Substitutions in a nanobody directed at a mitochondrial acyl carrier protein

The target is the mitochondrial acyl carrier protein from Dictyostelia.

Target sequence: MIRNTFKLVSNIAVRPAFSSTFVRQPIVASSMMVRNYGSISEKEITDRVIGVVSQYDKVSGKTVTPTTTFKELGLDSLDSADILVAVEEEFGIEIPDEEADKITSCAETISYLRKTPTAK

Starting nanobody, numbered sequentially along the chain: QVQLQESGGGLVQPGGSLRLSCAASGFTVSDYAMSWVRQAPGEGREWVSYIRPSGGTTYYADSVKGRFTIARDNVKNTLYLLMDSLKSDDTAVYYCARHSDRRGRRSFRENIAVWGQGTQVTVSS

A model of the two together, with the target as the first chain:
Amino acid sequence: MIRNTFKLVSNIAVRPAFSSTFVRQPIVASSMMVRNYGSISEKEITDRVIGVVSQYDKVSGKTVTPTTTFKELGLDSLDSADILVAVEEEFGIEIPDEEADKITSCAETISYLRKTPTAK
Amino acid sequence: QVQLQESGGGLVQPGGSLRLSCAASGFTVSDYAMSWVRQAPGEGREWVSYIRPSGGTTYYADSVKGRFTIARDNVKNTLYLLMDSLKSDDTAVYYCARHSDRRGRRSFRENIAVWGQGTQVTVSS
């Protein structure tokens, strides 16, 4: 029994697995997919990551692509940390220390977010 | 009345060590991202180290990585910079800084809410 402001009880997720039963409609069949945590497409993740990186002061005037490395943008490790904090705020997540240390590019940022079910 | 008060600077020989302290009042140090920033004579400000509020992940400029350690003591409400293997290039005024509780799309360098007064570190002969 959870009485605090966080009333998201894991038992709510144990209610019958509705996600295993899909109702298909020919007109808008893709809208029948039910996803947890307000899922976002890979394209949307990519566009938002590029947006966050492109708005960074030291990146102004430089081209940012989905594969651009932070080193190519002239960023040091503190700049990379700053960008990752901005990514955390953009997507409403927290990146663990071990994962943050491995992220050195837009591609790695996007890859991490694709694997993160709580990314919003 | 949010305040940051640095201390622990001084004169030290190359290869020496110092511990800088930043006493915080008016807020809880673990609730905010915090930084150490330094300014050498005639130069702009250089970010040295950054610590996140949640998890406490720490980051360092390449120039100090492996030599400096940022830490906080939540009981004393104090941020530290442990400085080892000091070089003449480390001579600067060192500032403690508190970031805003949310940065949005701004860089953390633009997202400073509070600065300390600074403490002088001099690494000489």
């Amino acid at each position: 029994m959870i009485r605090n402001t966080f009333k998201l009880v894991s038992n709510i997720a144990v209610r019958p697995a509705f996600s295993s039963t899909f109702v298909r409609q020919p007109i808008v069949a893709s809208s029948m997919m039910v996803r947890n945590y307000g899922s976002i497409s890979e394209k949307e993740i990519t566009d938002r990551v590029i947006g966050v990186v492109s708005q960074y002061d030291k990146v102004s005037g430089k081209t940012v692509t989905p594969t651009t490395t932070f080193k190519e943008l002239g960023l040091d490790s503190l700049d990379s940390a700053d960008i990752l904090v901005a990514v955390e705020e953009e997507f409403g997540i927290e990146i663990p220390d071990e994962e943050a240390d491995k992220i050195t590019s837009c591609a790695e940022t996007i890859s991490y977010l694709r694997k993160t079910p709580t990314a919003k | 009345q949010v305040q940051l008060q640095e201390s622990g600077g001084g004169l030290v020989q190359p290869g020496g060590s110092l511990r800088l302290s930043c006493a915080a009042s008016g807020f809880t140090v673990s609730d905010y991202a915090m930084s150490w920033v330094r300014q050498a004579p005639g130069e702009g400000r250089e970010w040295v180290s950054y610590i996140r509020p949640s998890g406490g992940t720490t980051y360092y400029a390449d120039s100090v990585k492996g030599r400096f350690t940022i830490a906080r003591d939540n009981v004393k409400n104090t941020l530290y910079l442990l400085m080892d293997s000091l070089k003449s290039d480390d001579t600067a005024v060192y500032y403690c800084a508190r970031h805003s509780d949310r940065r949005g799309r701004r860089s953390f360098r633009e997202n400073i809410a509070v600065w300390g007064q600074g403490t002088q570190v001099t690494v000489s002969s």

All structures here are computed, and every effect on binding is a prediction drawn from them rather than a measurement.

The first mutant, Y59A, shortens a tyrosine in the binder's CDR2 that rests against target Ala81. Predicted affinity is essentially unchanged, and the starting design remains the current lead. Ala59 touches target Leu78 instead, which may offset the loss of the ring.

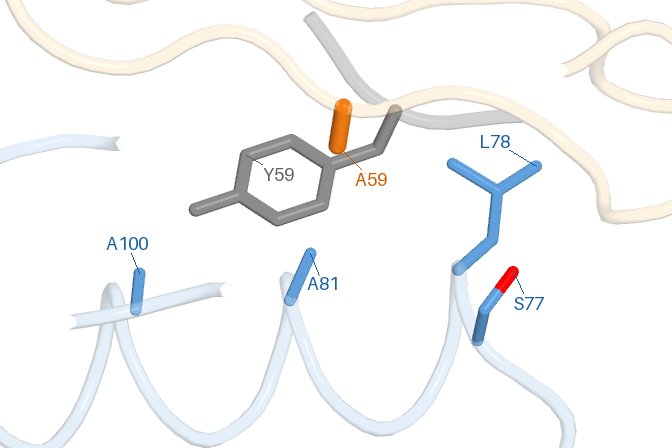
Y59A near target Ser77, Leu78 and Ala81, with the old side chain in gray, the new one in orange and target residues in blue. Throughout, dashed lines are the polar contacts of just the one model drawn; the discussion ignores those that don't recur across predictions.

F108H alters a CDR3 phenylalanine that lies against target Leu78, Ala81 and Asp82 and hydrogen-bonds to Asp82 through its backbone. The mutant is a poorer predicted binder and is dropped. It cannot be placed reliably on the target, but the smaller, more polar histidine plausibly suits the nonpolar leucine and alanine less well.

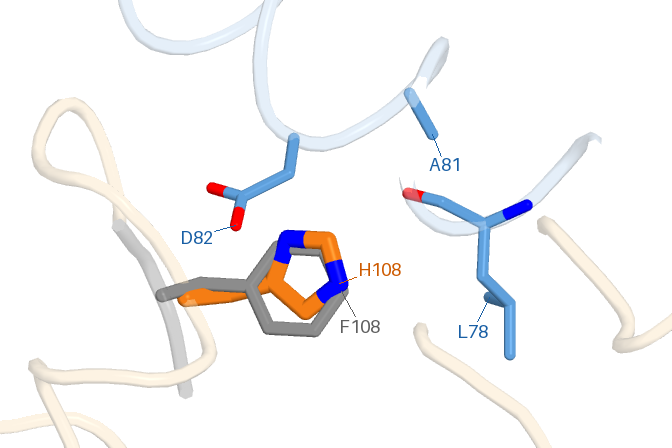
F108H superimposed on the earlier design's pose, with target Leu78, Ala81 and Asp82.

S107H replaces a CDR3 serine that touches target Tyr56. Predicted affinity is higher, and the mutant becomes the current lead. His107 keeps that contact and also meets target Asp82, forming a hydrogen bond. Elsewhere in the binder, Tyr50 reaches target Ala81, and the Gly55 and Gly56 backbones replace Thr57 in bonding to target Asp97. Arg105 loses its salt bridge to target Glu90, while Arg109 no longer sits near the like charge of target Lys58. The gain may reflect this wider adjustment as much as the histidine itself.

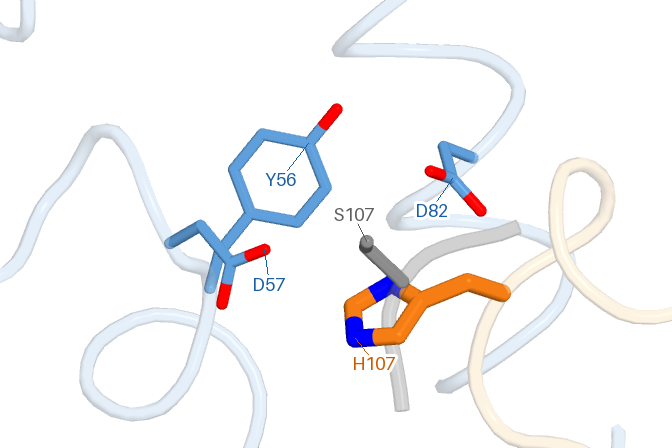
S107H with target Tyr56, Asp57 and Asp82.

G104V adds a branched side chain to a CDR3 glycine whose backbone hydrogen-bonds to target Glu89. The substitution is expected to reduce affinity greatly and is not kept. No dependable binding pose emerges; the loop may need glycine's small size or backbone freedom to approach the glutamate.

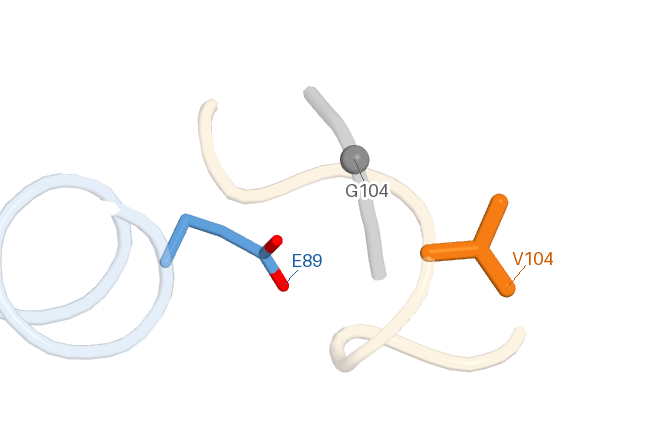
G104V superimposed on the earlier design's pose, with target Glu89.

T57N/I112V changes a CDR2 threonine that rests against target Asp97 and a CDR3 isoleucine with no persistent target contact. This mutant is expected to be a stronger binder and becomes the current lead. Asn57 stays against target Asp97 and hydrogen-bonds both to its backbone and to target Asp101, while Val112 still has no steady partner. The binder gives up the Gly55 bond to target Asp97 and the Phe108 contact with target Leu78, and Arg109 again nears target Lys58. The amide's new bonds are a plausible source of the gain, although neither substitution is tested alone.

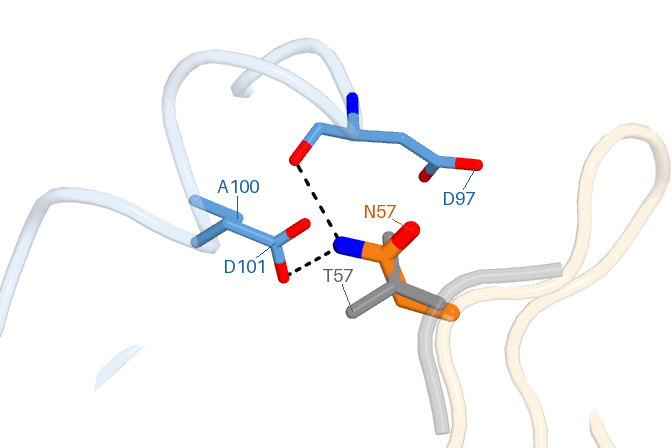
T57N with target Asp97, Ala100 and Asp101.

H107S restores the original serine in place of a histidine that now lies against target Tyr56 and Asp82. The result is a better predicted binder, so the current lead now carries only T57N/I112V. Ser107 hydrogen-bonds to target Asp82, which it does not do in the starting design. The preference between serine and histidine thus appears to depend on the rest of the binder, with the favored residue in each comparison being the one that makes this bond.

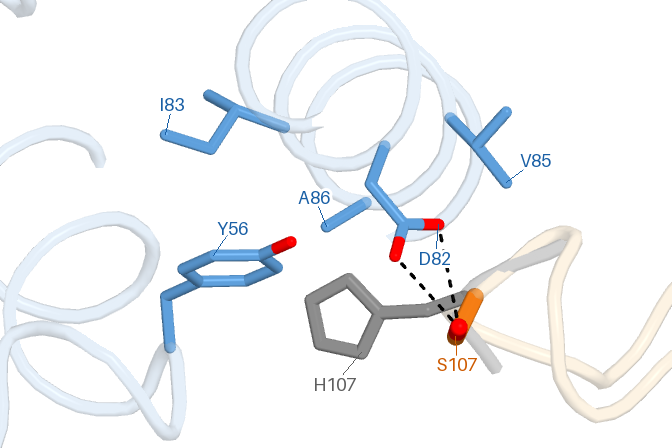
H107S with target Tyr56, Asp82, Val85 and Ala86.

Y50F/R109K alters both CDR2 and CDR3. Binder Tyr50 touches target Ala81, while Arg109, near target Lys58, hydrogen-bonds to target Tyr56 and forms salt bridges with target Asp79 and Asp82. Predicted affinity is much lower, and both substitutions are discarded. Phe50 only grazes target Leu78, and Lys109 keeps just the Asp79 bridge. Binder Asn57 also loses its bond to the target Asp97 backbone, and binder Arg106 its packing against target Ala86 and Glu90. Lysine cannot span as many partners as arginine, but its share of the loss is not isolated.

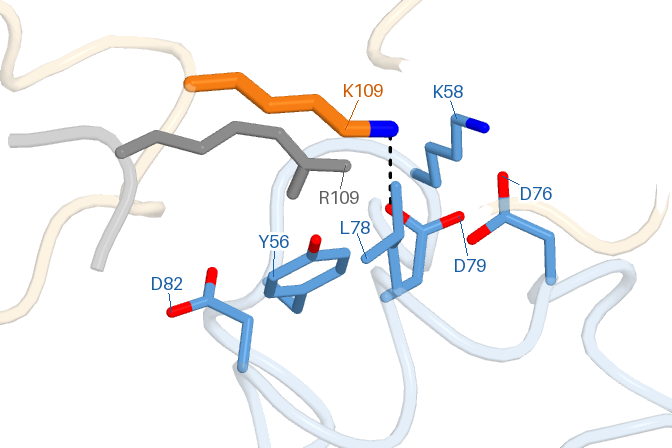
R109K with target Tyr56, Lys58, Asp79 and Asp82.

S107A removes the hydroxyl from the binder serine that hydrogen-bonds to target Asp82. The mutant is expected to be a far weaker binder and is set aside. Ala107 touches the aspartate without bonding to it, and binder Arg106 loses its contacts with target Ala86 and Glu90, including the salt bridge. New packing of binder Phe108 against target Val85 and of Arg109 against target Asp82 apparently cannot make up for these polar interactions.

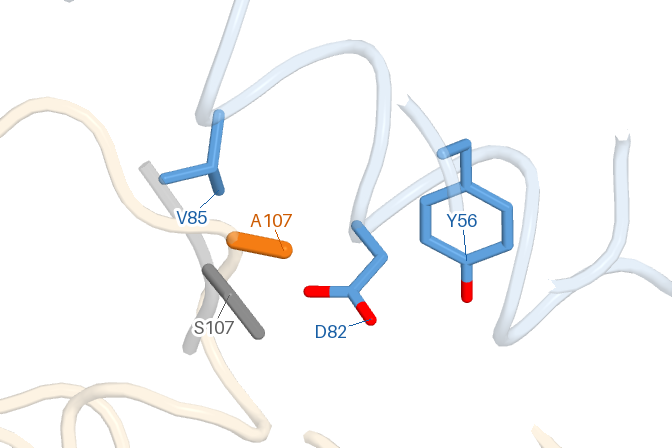
S107A with target Tyr56, Asp82 and Val85.

Y50F, now made alone, takes the hydroxyl off the binder tyrosine beside target Ala81. Predicted affinity is much lower than for the current lead, which is retained. Phe50 lies against target Val85 instead, and binder Arg106 again lets go of target Ala86 and Glu90. Tyr50 has no modeled hydrogen bond to the target, so the hydroxyl's role is unclear, though it may help position the loops. This substitution could by itself account for the outcome of Y50F/R109K.

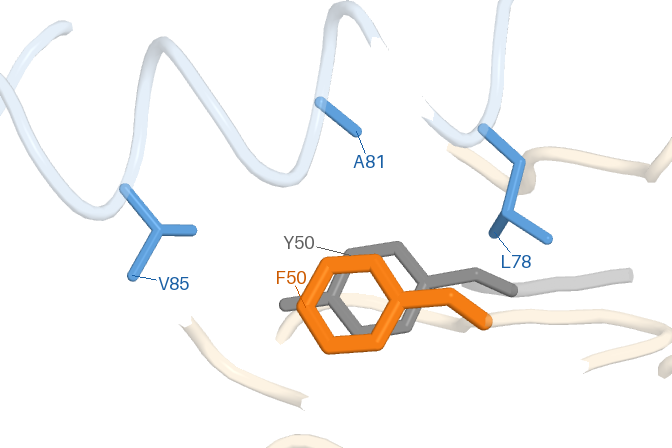
Y50F with target Leu78, Ala81 and Val85.

R103Y replaces a CDR3 arginine that lies along target Glu89 and forms a salt bridge with it. The substitution is expected to reduce affinity and is not adopted. Tyr103 contacts target Val85 and Glu89, but the added packing seems to be worth less than the charge pair.

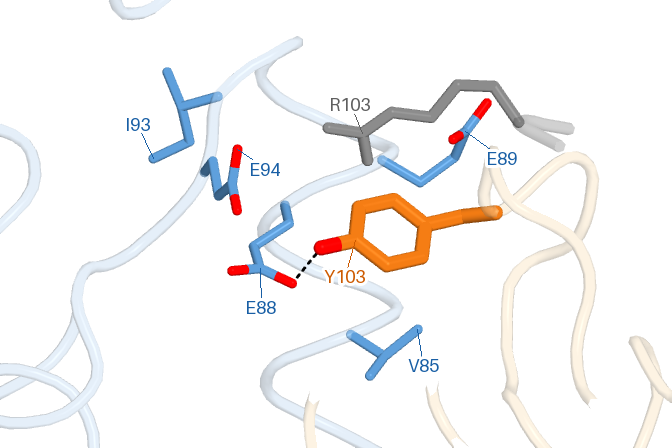
R103Y with target Val85, Glu88 and Glu89.

R103N exchanges the same arginine, the partner of target Glu89, for a short, neutral amide. This mutant is also a poorer predicted binder, leaving the current lead in place. Asn103 scarcely reaches the glutamate, probably because it has neither the length nor the charge of arginine.

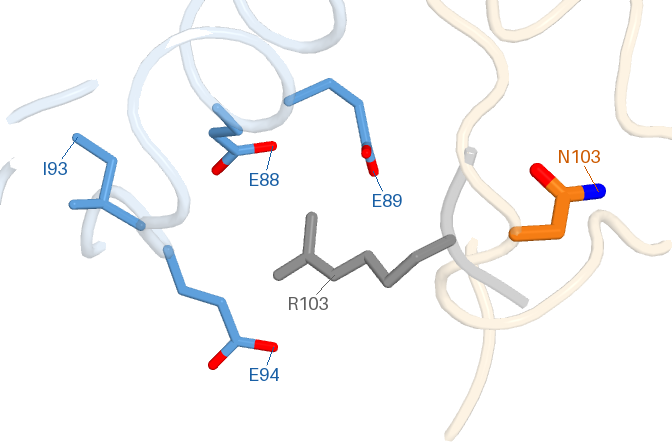
R103N with target Glu88, Glu89, Ile93 and Glu94.

R106F puts an aromatic ring in place of the CDR3 arginine that rests against target Ala86 and Glu90 and pairs with the latter's charge. A much weaker binder is expected, and the arginine stays. Phe106 makes only glancing contact with target Val85 and Ala86. The rigid, uncharged ring appears to forfeit the salt bridge without finding a nonpolar site in return.

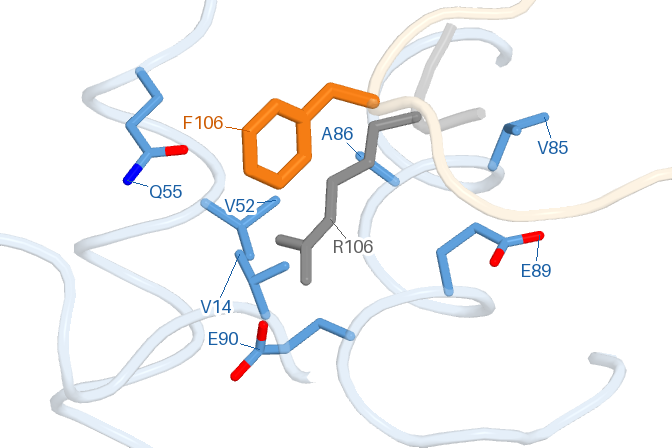
R106F with target Val85, Ala86, Glu89 and Glu90.

S107I introduces a branched, nonpolar side chain where the binder's serine hydrogen-bonds to target Asp82. Predicted affinity is far lower, and the mutant is dropped. Ile107 sits against target Tyr56 and Asp82, and binder Arg109 gains packing against that aspartate. However, binder Gly104 loses its bond to target Glu89, and Arg106 its packing against target Ala86 and Glu90. Together with the alanine and histidine mutants, this suggests that hydrogen bonding matters more than size at position 107.

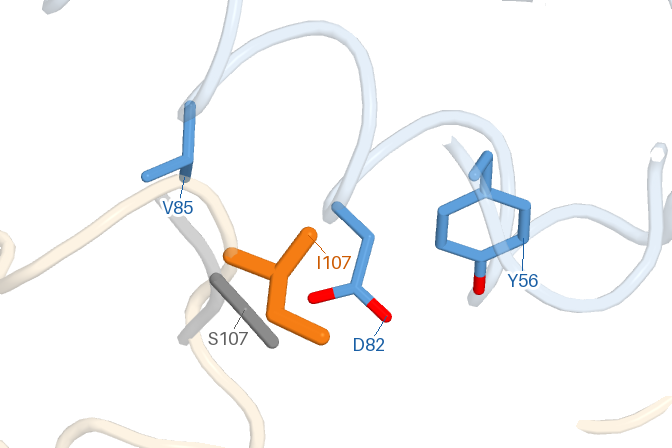
S107I with target Tyr56, Asp82 and Val85.

R52A truncates a CDR2 arginine that forms salt bridges with target Glu88 and Asp97 and hydrogen-bonds to the backbone of target Ile95. The substitution is expected to reduce affinity sharply and is rejected. The mutant has no well-defined position on the target. Alanine can make none of these side-chain interactions, so the arginine probably serves as an anchor.

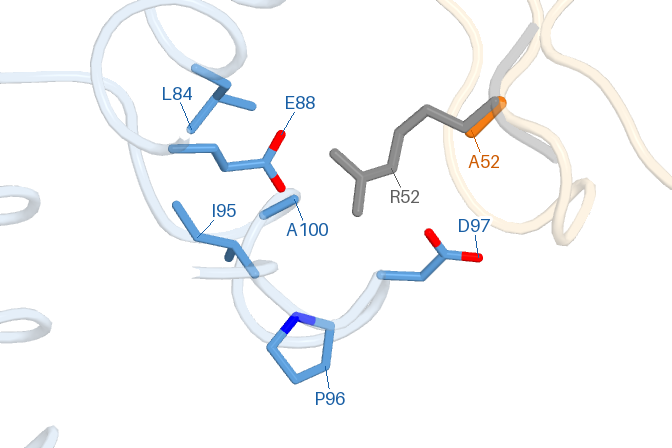
R52A superimposed on the earlier design's pose, with target Glu88, Ile95 and Asp97.

Y59V revisits binder Tyr59, which in the current lead covers target Ser77, Leu78 and Ala81. The mutant is a far poorer predicted binder and is not kept. Its pose is too uncertain to assign contacts. Because alanine is tolerated here in the starting design, loss of the ring is an incomplete explanation. The tyrosine may matter more now that its contact is broader, or valine's branching close to the backbone may fit badly.

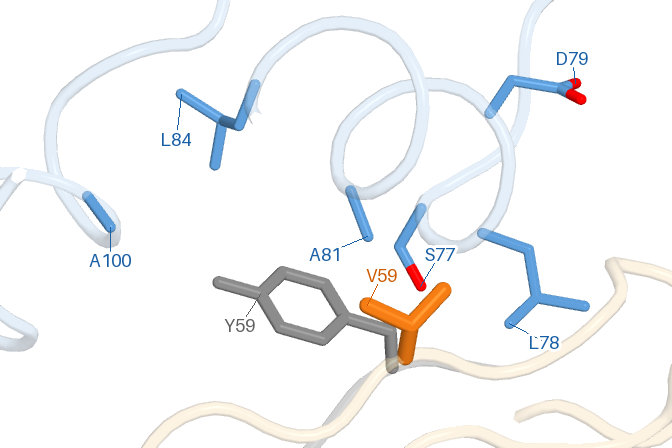
Y59V superimposed on the earlier design's pose, with target Ser77, Leu78 and Ala81.

R103F substitutes phenylalanine for the binder arginine that pairs with target Glu89. Predicted affinity is much lower, and the current lead stands. Like tyrosine, Phe103 meets target Val85 and Glu89 with no salt bridge, but here binder Arg106 also loses its packing against target Ala86 and Glu90. That further loss, along with a wholly nonpolar ring beside a carboxylate, may explain why it fares worse than tyrosine or asparagine.

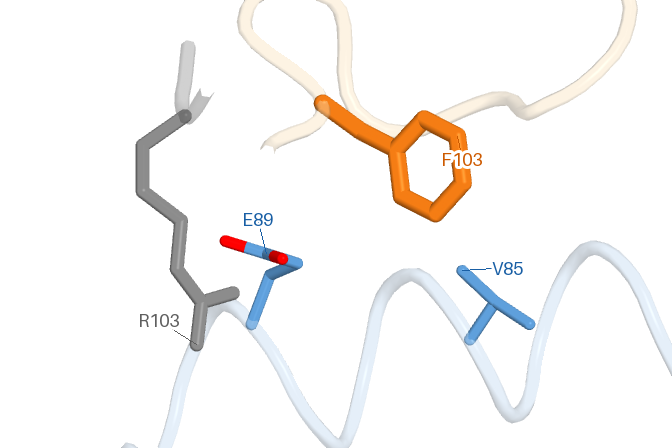
R103F with target Val85 and Glu89, the earlier binder superimposed on the mutant's pose.

G56D places an aspartate at a CDR2 glycine whose backbone hydrogen-bonds to target Asp97. The mutant is expected to be a much weaker binder and is discarded. Asp56 only brushes the target aspartate, and the backbone bond is gone. Repulsion between the carboxylates is a likely cause, though the turn may also need glycine's flexibility.

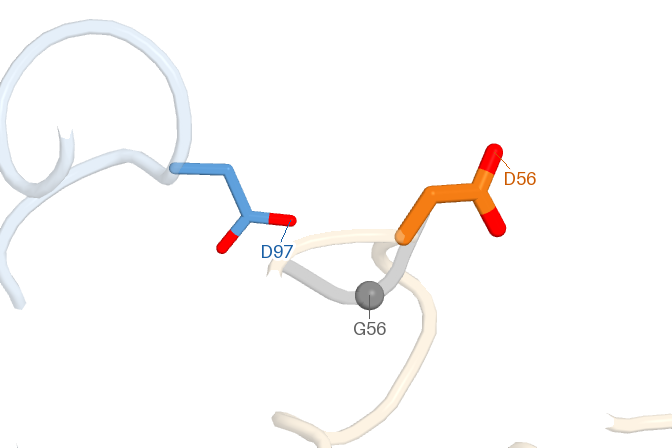
G56D with target Asp97.

N57D converts the amide of binder Asn57 to a carboxylate; the asparagine touches target Asp97 and hydrogen-bonds to its backbone and to target Asp101. This is expected to reduce affinity greatly, so the asparagine is kept. Asp57 still touches target Asp97 but cannot donate those bonds, and it sits close to both target aspartates. Binder Tyr50 also loses its packing against target Ala81, as does Arg106 against target Ala86 and Glu90. Since the side chain's shape hardly changes, charge and hydrogen bonding are the probable causes.

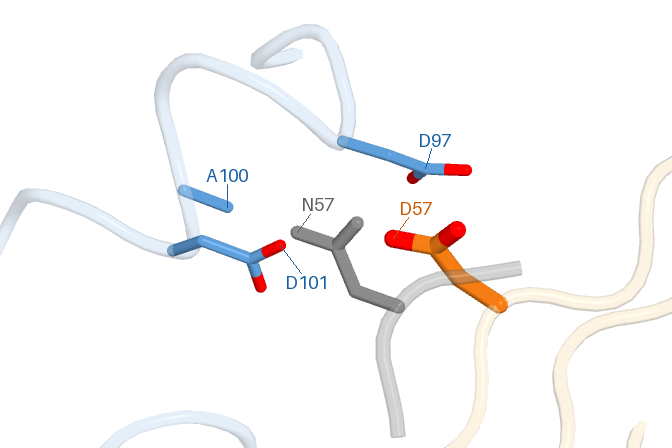
N57D with target Asp97, Ala100 and Asp101.

The best design overall carries T57N/I112V, with position 107 returned to serine, and its predicted affinity is far higher than that of the starting nanobody. Its interface is modeled with confidence.

Final sequence: QVQLQESGGGLVQPGGSLRLSCAASGFTVSDYAMSWVRQAPGEGREWVSYIRPSGGNTYYADSVKGRFTIARDNVKNTLYLLMDSLKSDDTAVYYCARHSDRRGRRSFRENVAVWGQGTQVTVSS

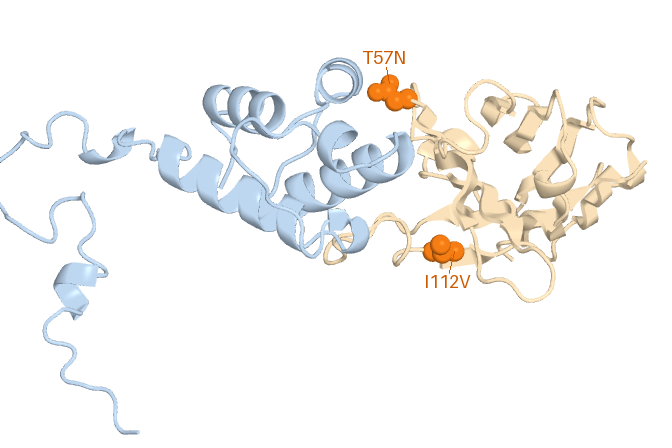
The whole final complex, with the target in pale blue, the binder in pale orange and the T57N/I112V side chains as orange spheres.

The predictions favor a binder that meets this acidic, largely helical surface with positive charges and hydrogen-bond donors. In CDR2, they favor Arg52 between target Glu88 and Asp97, and a neutral donor, Asn57, beside target Asp97 and Asp101. In CDR3, they favor the long, cationic Arg103 and Arg106 facing target Glu89 and Glu90, and a residue at 107 that can hydrogen-bond to target Asp82, with serine preferred in the final background. Binder Arg109 pairs with target Asp79 and Asp82, although its separate contribution, like that of Val112, is untested.

The models also favor aromatic binder residues, Tyr50, Phe108 and less certainly Tyr59, over the nonpolar patch at target Leu78 and Ala81, and glycines at binder positions 56 and 104, where the backbone itself bonds to the target. They argue against placing acidic side chains near target Asp97 and Asp101, enlarging those glycines, removing the hydroxyl of binder Tyr50 or Ser107, and trading a salt bridge for aromatic packing.